Fitting a nanobody to a bacterial nucleotidyl transferase domain

A binder at this site faces a mixed chemical problem. It has to cover a tryptophan and several aliphatic side chains while accommodating the arginines, amides and backbone groups around them, which give up water only at a cost. The target is a bacterial polymerase nucleotidyl transferase domain-containing protein, and the binder is a 116-residue nanobody.

Target sequence: MLKPDVRDAVIKYLNAVKDAGIEIEFAVAFGSQVKGGTHEWSDIDLLIVSPSFDSLQDRSAVNLLWRLTARVDSRIEPIPCGSRQWREDDSSVIIEIARKEGEILEAA

Starting nanobody: EVQLVESGGGLVQPGRSLTLSCAASGFTVSDAIMGWYRQAPGKQRELVAAINDDGPFYADSVKGRFTISRDNAKNSIYLQMNSLRPEDTALYYCAAFRYNKLSYYWGQGTQVTVSS

Computed backbone of the complex, before any changes:
């Protein structure tokens, strides 16, 4: 379970992404921040699940996800994931880790 | 087999300049978002600058002083750091997010110390 300050940073980030025009179905936080044993320099691995990432689209939305981390919390490592991809893709090690170990978070 | 190797760190006086380099192998830098992060003792890691096909991006704390560039022929990125201040003291990491792998890669870091 995420520490309160990490959860607040993630929610603020998700709201920034939504305000920038990217629809978010939900996000999944995983890695060391979810498992405990974190330090102040630990990464926040964050899968961003959105129907916007289901189509083959240019890199602009992915680039925007990355730029927004600088405004909110540079520990966040956003990874785009399509909504269909979340449900159906069993070939990605990262998505499987997020499904097994992740904490689901929703934008406000 | 992805590797990111930083170089160019060192001890410099305030107001001076330094250029960091990051050589990438195992992937092509134009297929990634490339970036520089830094972390000072007791502080959280922050993104300093990034570059992709849309151009460069800078944190507000370094805008106007630092310039990121990408050399596709050398498969490398650089960070030109001008007007250095003591608060720029940190371990600087090269990082890559590869679009086709949806994964992050990190170098070992190079130390920059700005002190009189």

Numbering runs sequentially along each chain, without an antibody scheme. All structures and binding outcomes here are computed predictions, and none is a measurement.

At the start, the binder's CDR1 and CDR2 loops meet the target helix bearing Arg59, Val62, Asn63, Trp66 and Arg67. CDR3 spans that helix and the target strand from Glu77 to Pro80. Each variant is made from the best design so far, called the parent sequence.

Variant 1. The D54E, N100D, Y104A variant is predicted to gain affinity. In CDR2, the longer Glu54 trades a hydrogen bond to target Asn63 for packing there and a salt bridge to target Arg67. In CDR3, Ala104 gives up tyrosine's hydrogen bonds and most of its packing at target Trp66 and the strand, while position 100 has no lasting contact before or after. The lost contacts are evidently affordable, though no single change can take the credit. All three are carried forward.

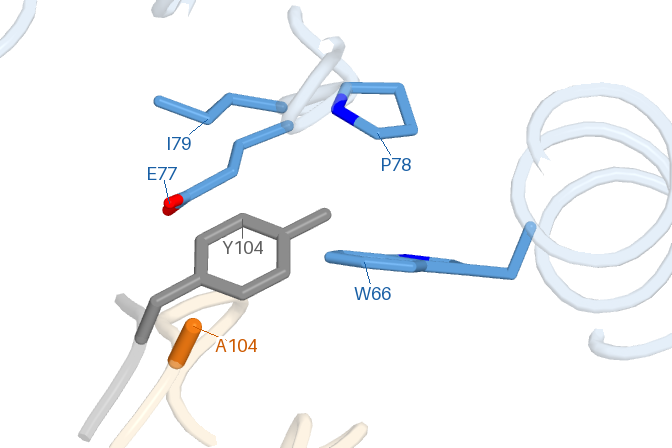
Y104A near target Trp66, Glu77, Pro78 and Ile79, with the old side chain gray, the new one orange and target residues blue. In every panel, a dashed line is a polar contact in that particular model; the text counts only contacts that most of the models share.

Variant 2. If E54W and F97L are engineered into this binder, the target is expected to find it a far looser partner. No reliable complex emerges, so only the old contacts can guide us. Tryptophan cannot keep binder Glu54's salt bridge, and leucine removes the CDR3 ring lying against target Val62 and Trp66. Either could be responsible, and the parent sequence stands.

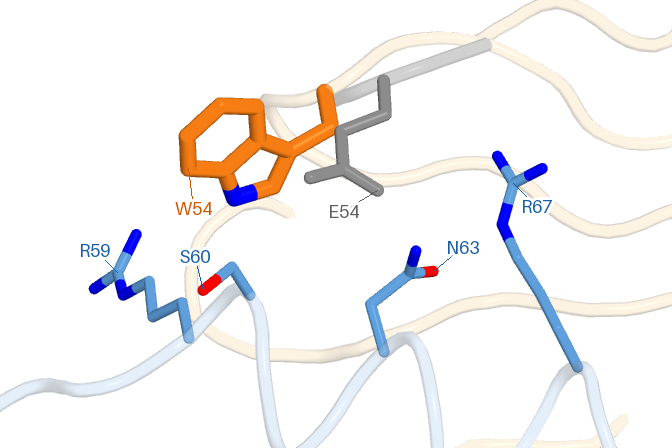
E54W with target Arg59, Ser60, Asn63 and Arg67.

Variant 3. The predicted outcome of L102R is a more stable complex. Leucine at this CDR3 position rests on target Leu56 and Pro80. Arginine keeps both contacts, adds packing against target Phe53, and hydrogen-bonds to that residue's backbone and to target Gln85. Its hydrocarbon stem appears to do leucine's job while its polar tip reaches new partners. Arg102 joins the parent sequence.

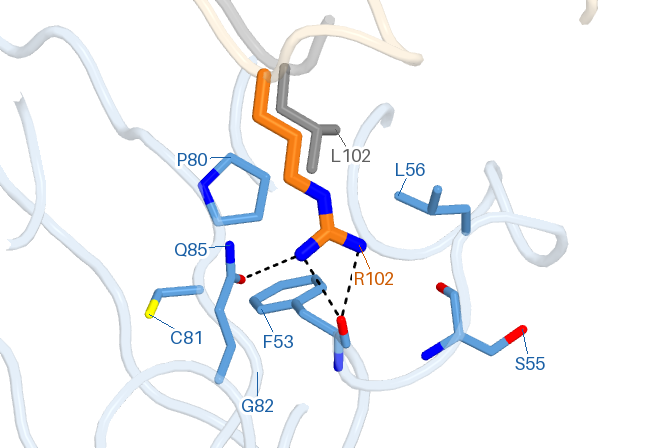
L102R with target Phe53, Leu56, Pro80 and Gln85.

Variant 4. The Y99I variant is predicted to lose much of its affinity and is dropped. In CDR3, Tyr99 lies across target Arg59, Val62 and Asn63 and hydrogen-bonds to the last. The new binder cannot be placed with confidence, but a short, branched side chain with no hydroxyl probably cannot cover that stretch of helix.

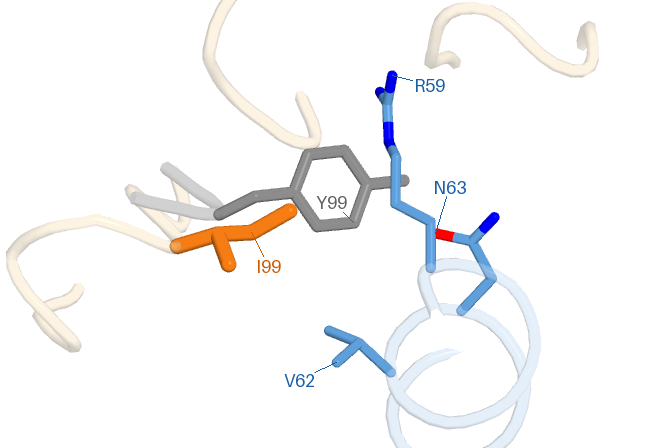
Y99I with target Arg59, Val62 and Asn63.

Variant 5. With G55A, Y99F and R102L built in, the binder is modelled as a far looser partner, with no dependable bound arrangement. The changes remove the polar groups through which binder Tyr99 and Arg102 form hydrogen bonds. Gly55 in CDR2 has no lasting target contact, although alanine could restrict the loop's shape. These effects cannot be separated, and none of the changes is kept.

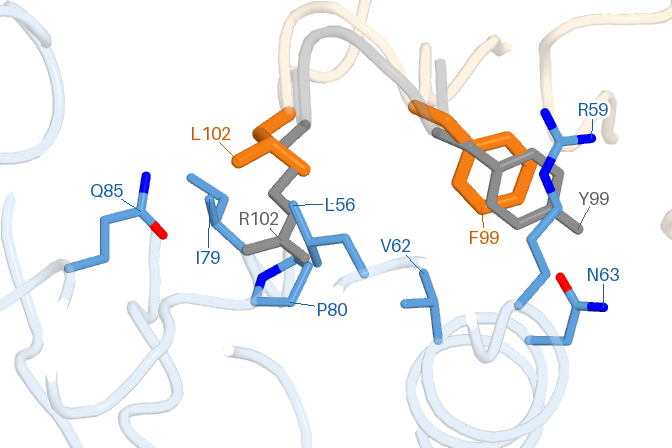
R102L and Y99F with target Leu56, Arg59, Asn63, Pro80 and Gln85.

Variant 6. The computed outcome of F97M is a strongly destabilized complex. Binder Phe97 bridges the target's helix, at Val62 and Trp66, and its strand, at Ile79 and Pro80. Methionine retains only the Trp66 and Pro80 contacts. Both side chains are hydrophobic, so the ring's breadth and rigidity seem to be what matter. Phe97 stays.

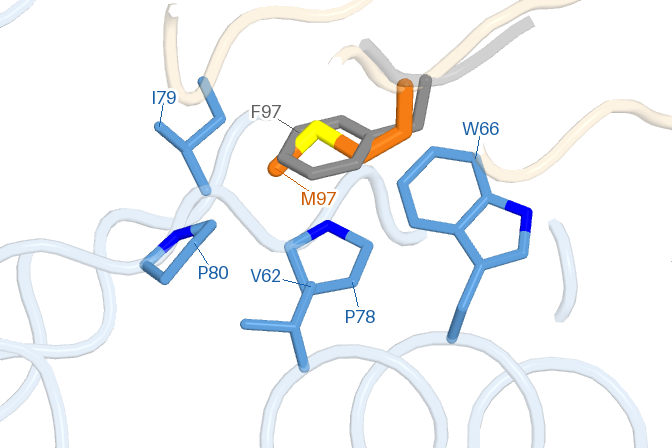
F97M with target Val62, Trp66, Ile79 and Pro80.

Variant 7. The Y99L, A104R variant is expected to lose affinity heavily, and its binding geometry is uncertain. Binder Leu99 lacks tyrosine's ring and cannot make its hydrogen bond to target Asn63. Binder Arg104 adds bulk and charge where alanine only grazes target Trp66 and Glu77. Whether that arginine helps or harms is unresolved, and the pair is set aside.

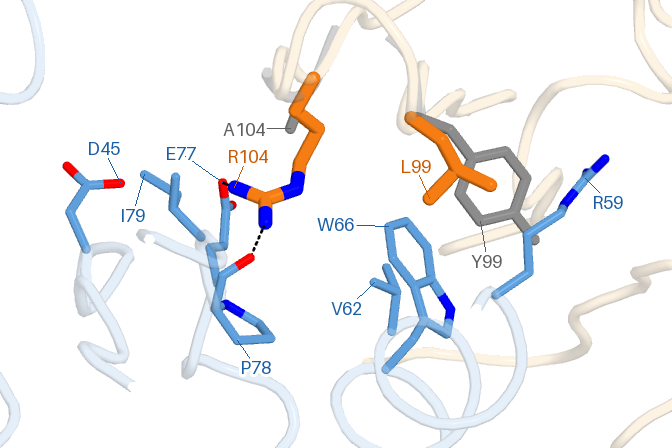
Y99L and A104R with target Arg59, Val62, Trp66 and Glu77.

Variant 8. If E54Q, R102V and S103I are introduced, the target is predicted to hold the binder far more loosely. Binder Val102 reaches target Ile79 but loses arginine's whole network, and the neutral Gln54 only brushes target Asn63 and Arg67. Binder Ile103 now packs against target Ile94, and binder Asn52 hydrogen-bonds to target Asn63, but these gains apparently fall short. The parent sequence is unchanged.

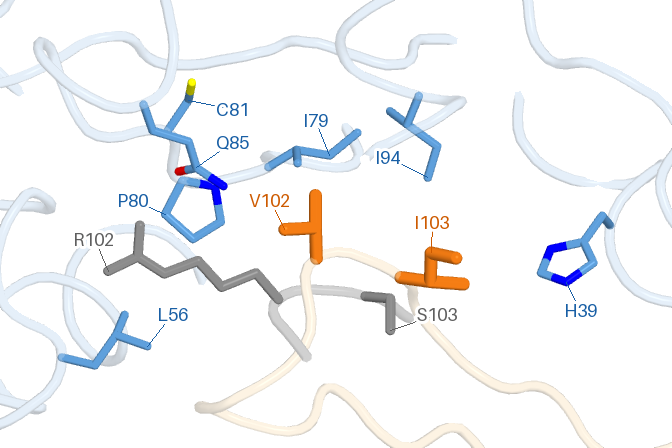
R102V and S103I with target Leu56, Ile79, Pro80, Gln85 and Ile94.

Variant 9. For I33M, N52G and F57Y, the modelled outcome is a much less stable complex. In CDR1, Met33 keeps target Trp66 but exchanges Val62 for Asn63. In CDR2, Tyr57 adds contact with target Ala70, while positions 52, 53 and 54 all lose interactions with target Asn63. That loosening of CDR2 is a plausible cause, and the changes are discarded.

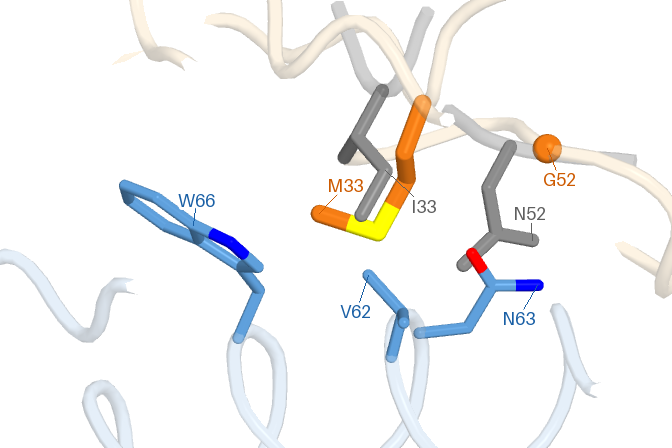
I33M and N52G with target Val62, Asn63 and Trp66.

Variant 10. The D53L, F97W, Y99F variant is predicted to suffer a large loss of affinity and yields no trustworthy complex. Binder Asp53 and Tyr99 both hydrogen-bond to target Asn63, which neither replacement side chain can do. Binder Trp97 may also be too large for the space between the target's helix and strand. Nothing is carried forward.

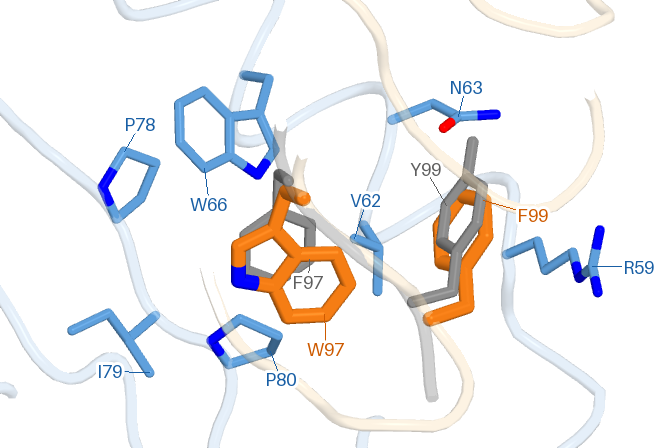
F97W and Y99F with target Val62, Asn63, Trp66 and Pro80.

Variant 11. Given E54D, Y99F and R102L, the binder is expected to be a far looser partner. Its Asp54 forms a salt bridge to target Arg67, but its Leu102 barely reaches the strand. Binder Phe99 still covers target Arg59 and Val62 yet loses Asn63, suggesting a role for the tyrosine hydroxyl. Undoing variant 3 probably contributes too, so the hydroxyl's own worth is unknown. The parent sequence stands.

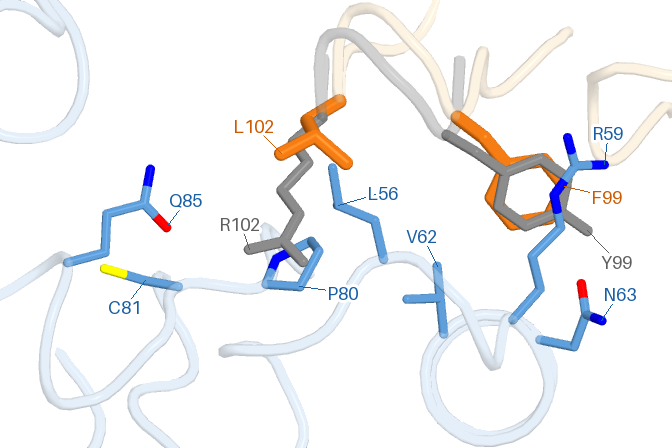
R102L and Y99F with target Arg59, Val62, Asn63, Pro80 and Gln85.

Variant 12. The predicted outcome of Y99N is severe destabilization, with no well-defined placement of the binder. Asparagine can form hydrogen bonds, but it probably lacks the reach and flat surface that tyrosine offers target Arg59, Val62 and Asn63. Polarity alone seems insufficient, and tyrosine is retained.

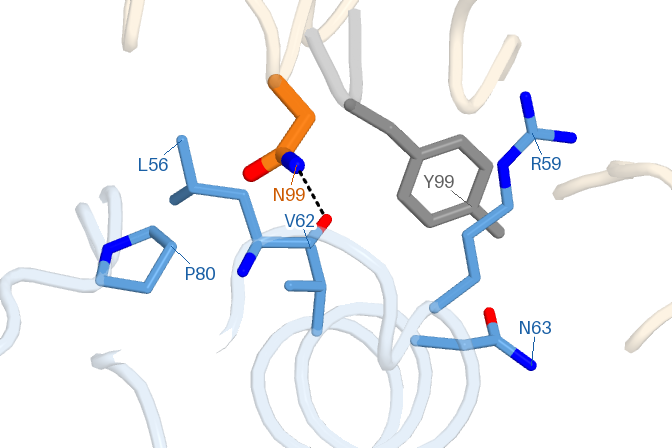
Y99N with target Leu56, Arg59, Val62 and Asn63.

Variant 13. The I33V, Y99E variant is computed to lose a great deal of affinity, and its contacts cannot be read reliably. Valine shortens the CDR1 side chain that touches target Val62 and Trp66. Binder Glu99 might seem a match for target Arg59, but it would also replace a ring with a charge beside the nonpolar Val62. Neither change is kept.

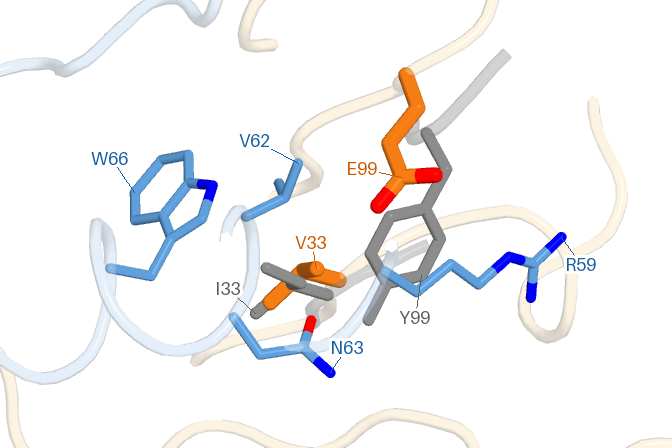
Y99E and I33V with target Arg59, Val62, Asn63 and Trp66.

Variant 14. If D53K and F97Y are engineered in, the target is predicted to find a much looser partner. Binder Lys53 loses the hydrogen bond to target Asn63 and may be repelled by the helix's arginines, while binder Tyr97 loses target Ile79. The whole nanobody shifts, with its framework Glu46 replacing Leu47 as the hydrogen-bond partner of target Ser74. Either change could drive this, and both are dropped.

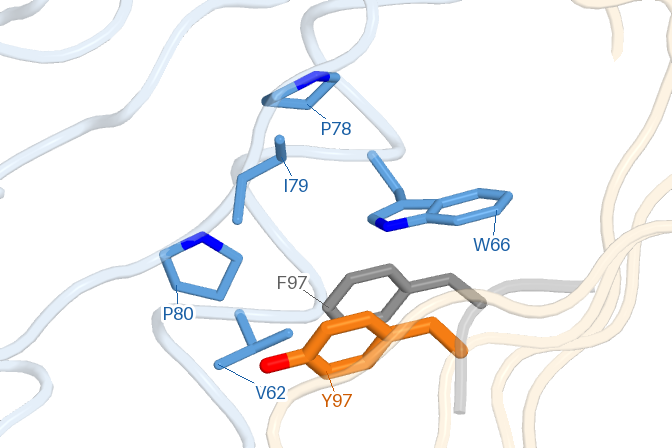
F97Y with target Val62, Trp66, Ile79 and Pro80.

Variant 15. The modelled outcome of E54N is a greatly destabilized complex. Binder Asn54 gains a hydrogen bond to target Asn63, but neighbouring Asp53 loses its own, and framework Trp106 parts from target Glu77. These modest rearrangements hardly explain so large an effect. Losing a negative charge near the target's arginines may matter more. Glu54 remains.

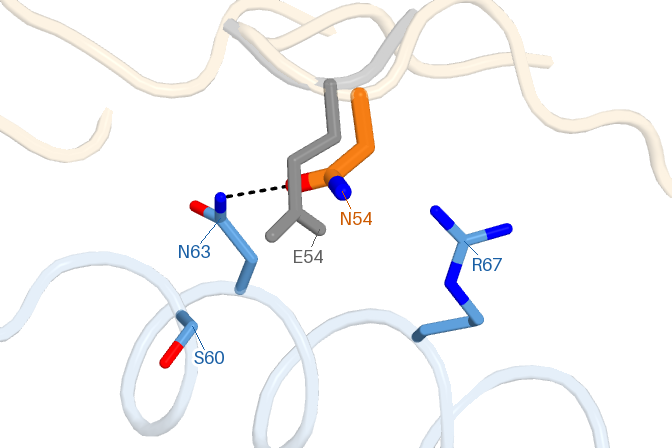
E54N with target Ser60, Asn63 and Arg67.

Variant 16. The R102Y variant is predicted to lose affinity. Tyrosine keeps contact with target Pro80 but not with Phe53, Leu56 or Gln85, and binder Phe97 slips off target Ile79. A rigid ring apparently cannot follow arginine's path to its hydrogen-bond partners, so the parent sequence keeps Arg102.

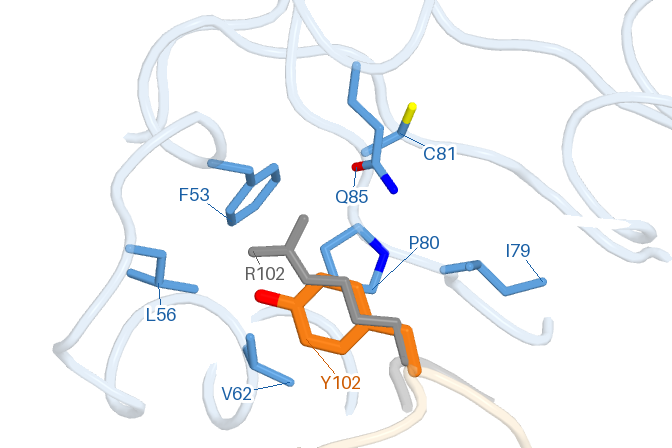
R102Y with target Phe53, Leu56, Pro80 and Gln85.

Variant 17. With Y99L alone, the binder is expected to be a far looser partner, and no convincing complex is found. This change is therefore enough to cause a loss like that of variant 7. As with isoleucine, an aliphatic side chain seems unable to replace tyrosine's combined packing and hydrogen bonding on the target helix. It is not adopted.

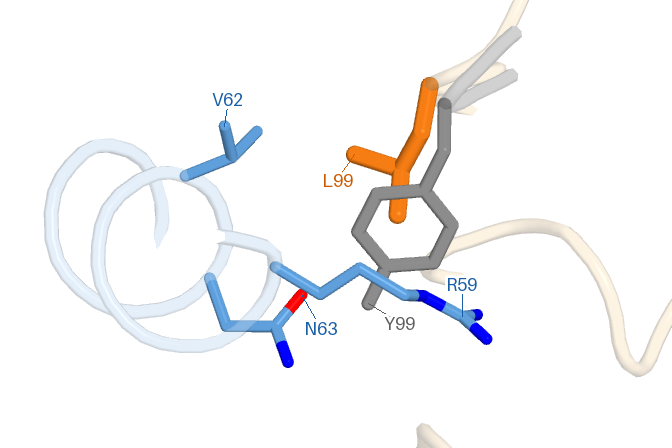
Y99L with target Arg59, Val62 and Asn63.

Variant 18. The computed outcome of N52D and S103D is a more stable complex. In CDR2, Asp52 still packs against target Asn63 and adds a salt bridge to Arg67. That arginine also hydrogen-bonds to the backbone of binder Gly55, and binder Phe57 gains target Trp66 and Ala70. Binder Glu54 loses its packing on Asn63, and position 103 gives up faint contacts with target Ile79 and Ile94. The contacts point toward Asp52, but neither change is tested alone. Both enter the parent sequence.

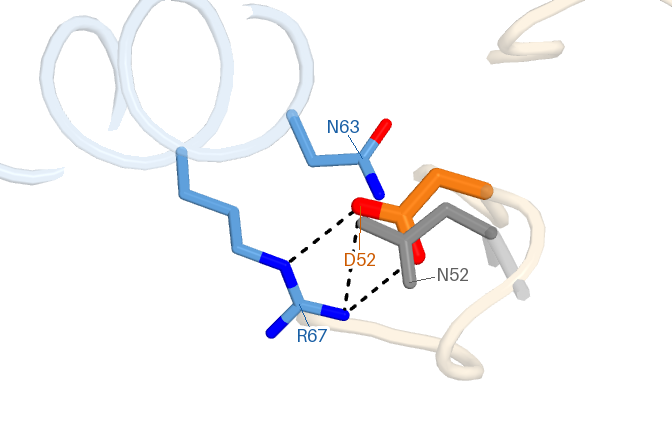
N52D with target Asn63 and Arg67.

Variant 19. The I33L, R102A, A104G variant is predicted to lose affinity sharply. Binder Leu33 loses target Val62, and binder Gly104 loses target Glu77. Alanine at 102 forfeits arginine's packing and hydrogen bonds, which in this parent sequence include one to the backbone of target Ser55. The nanobody shifts, plausibly because several supports go at once, and the changes are rejected.

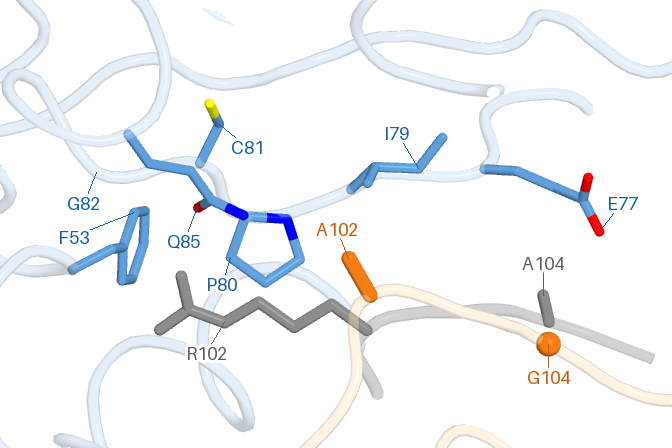
R102A and A104G with target Phe53, Glu77, Pro80 and Gln85.

The best design overall is variant 18, which carries N52D, D54E, N100D, L102R, S103D and Y104A. It is predicted to bind far better than the starting nanobody, and its interface is modelled with confidence.

Final sequence: EVQLVESGGGLVQPGRSLTLSCAASGFTVSDAIMGWYRQAPGKQRELVAAIDDEGPFYADSVKGRFTISRDNAKNSIYLQMNSLRPEDTALYYCAAFRYDKRDAYWGQGTQVTVSS

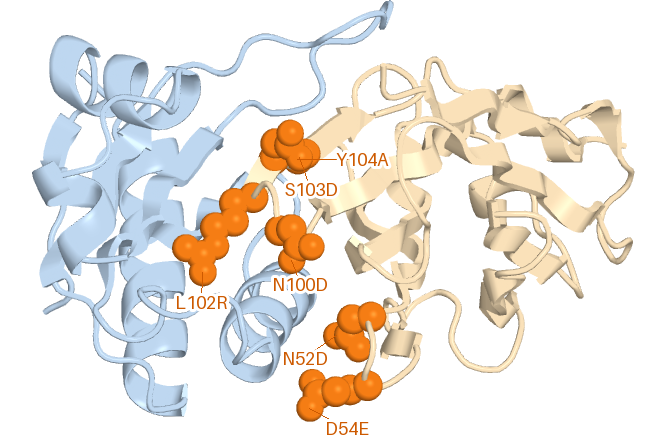
The final complex, with the target pale blue, the binder pale orange and side chains that differ from the start as orange spheres.

In CDR3, the predictions favor three side chains, each supported by single changes. Phe97 supplies a nonpolar ring between the target's helix and strand. Tyr99 lays a ring along the helix and hydrogen-bonds to target Asn63. Arg102 combines packing on target Leu56 and Pro80 with hydrogen bonds to the target's Gln85 and the backbone of its Phe53 and Ser55.

In CDR2, they favor an acidic run, Asp52, Asp53 and Glu54, facing target Arg59, Asn63 and Arg67, although only position 54 is tested alone. Binder Ile33 and Phe57 cover target Trp66, and framework residues including Arg45, Leu47 and Trp106 extend the interface. Alanine is tolerated at binder position 104, while Asp100 and Asp103 have no demonstrated role.

The predictions argue against removing negative charge from CDR2, replacing either CDR3 ring at 97 or 99, or exchanging Arg102 for a short or aromatic residue. At those three CDR3 positions hydrophobicity alone appears insufficient, and the favored side chains match the shape of the surface and any polar groups along its edge.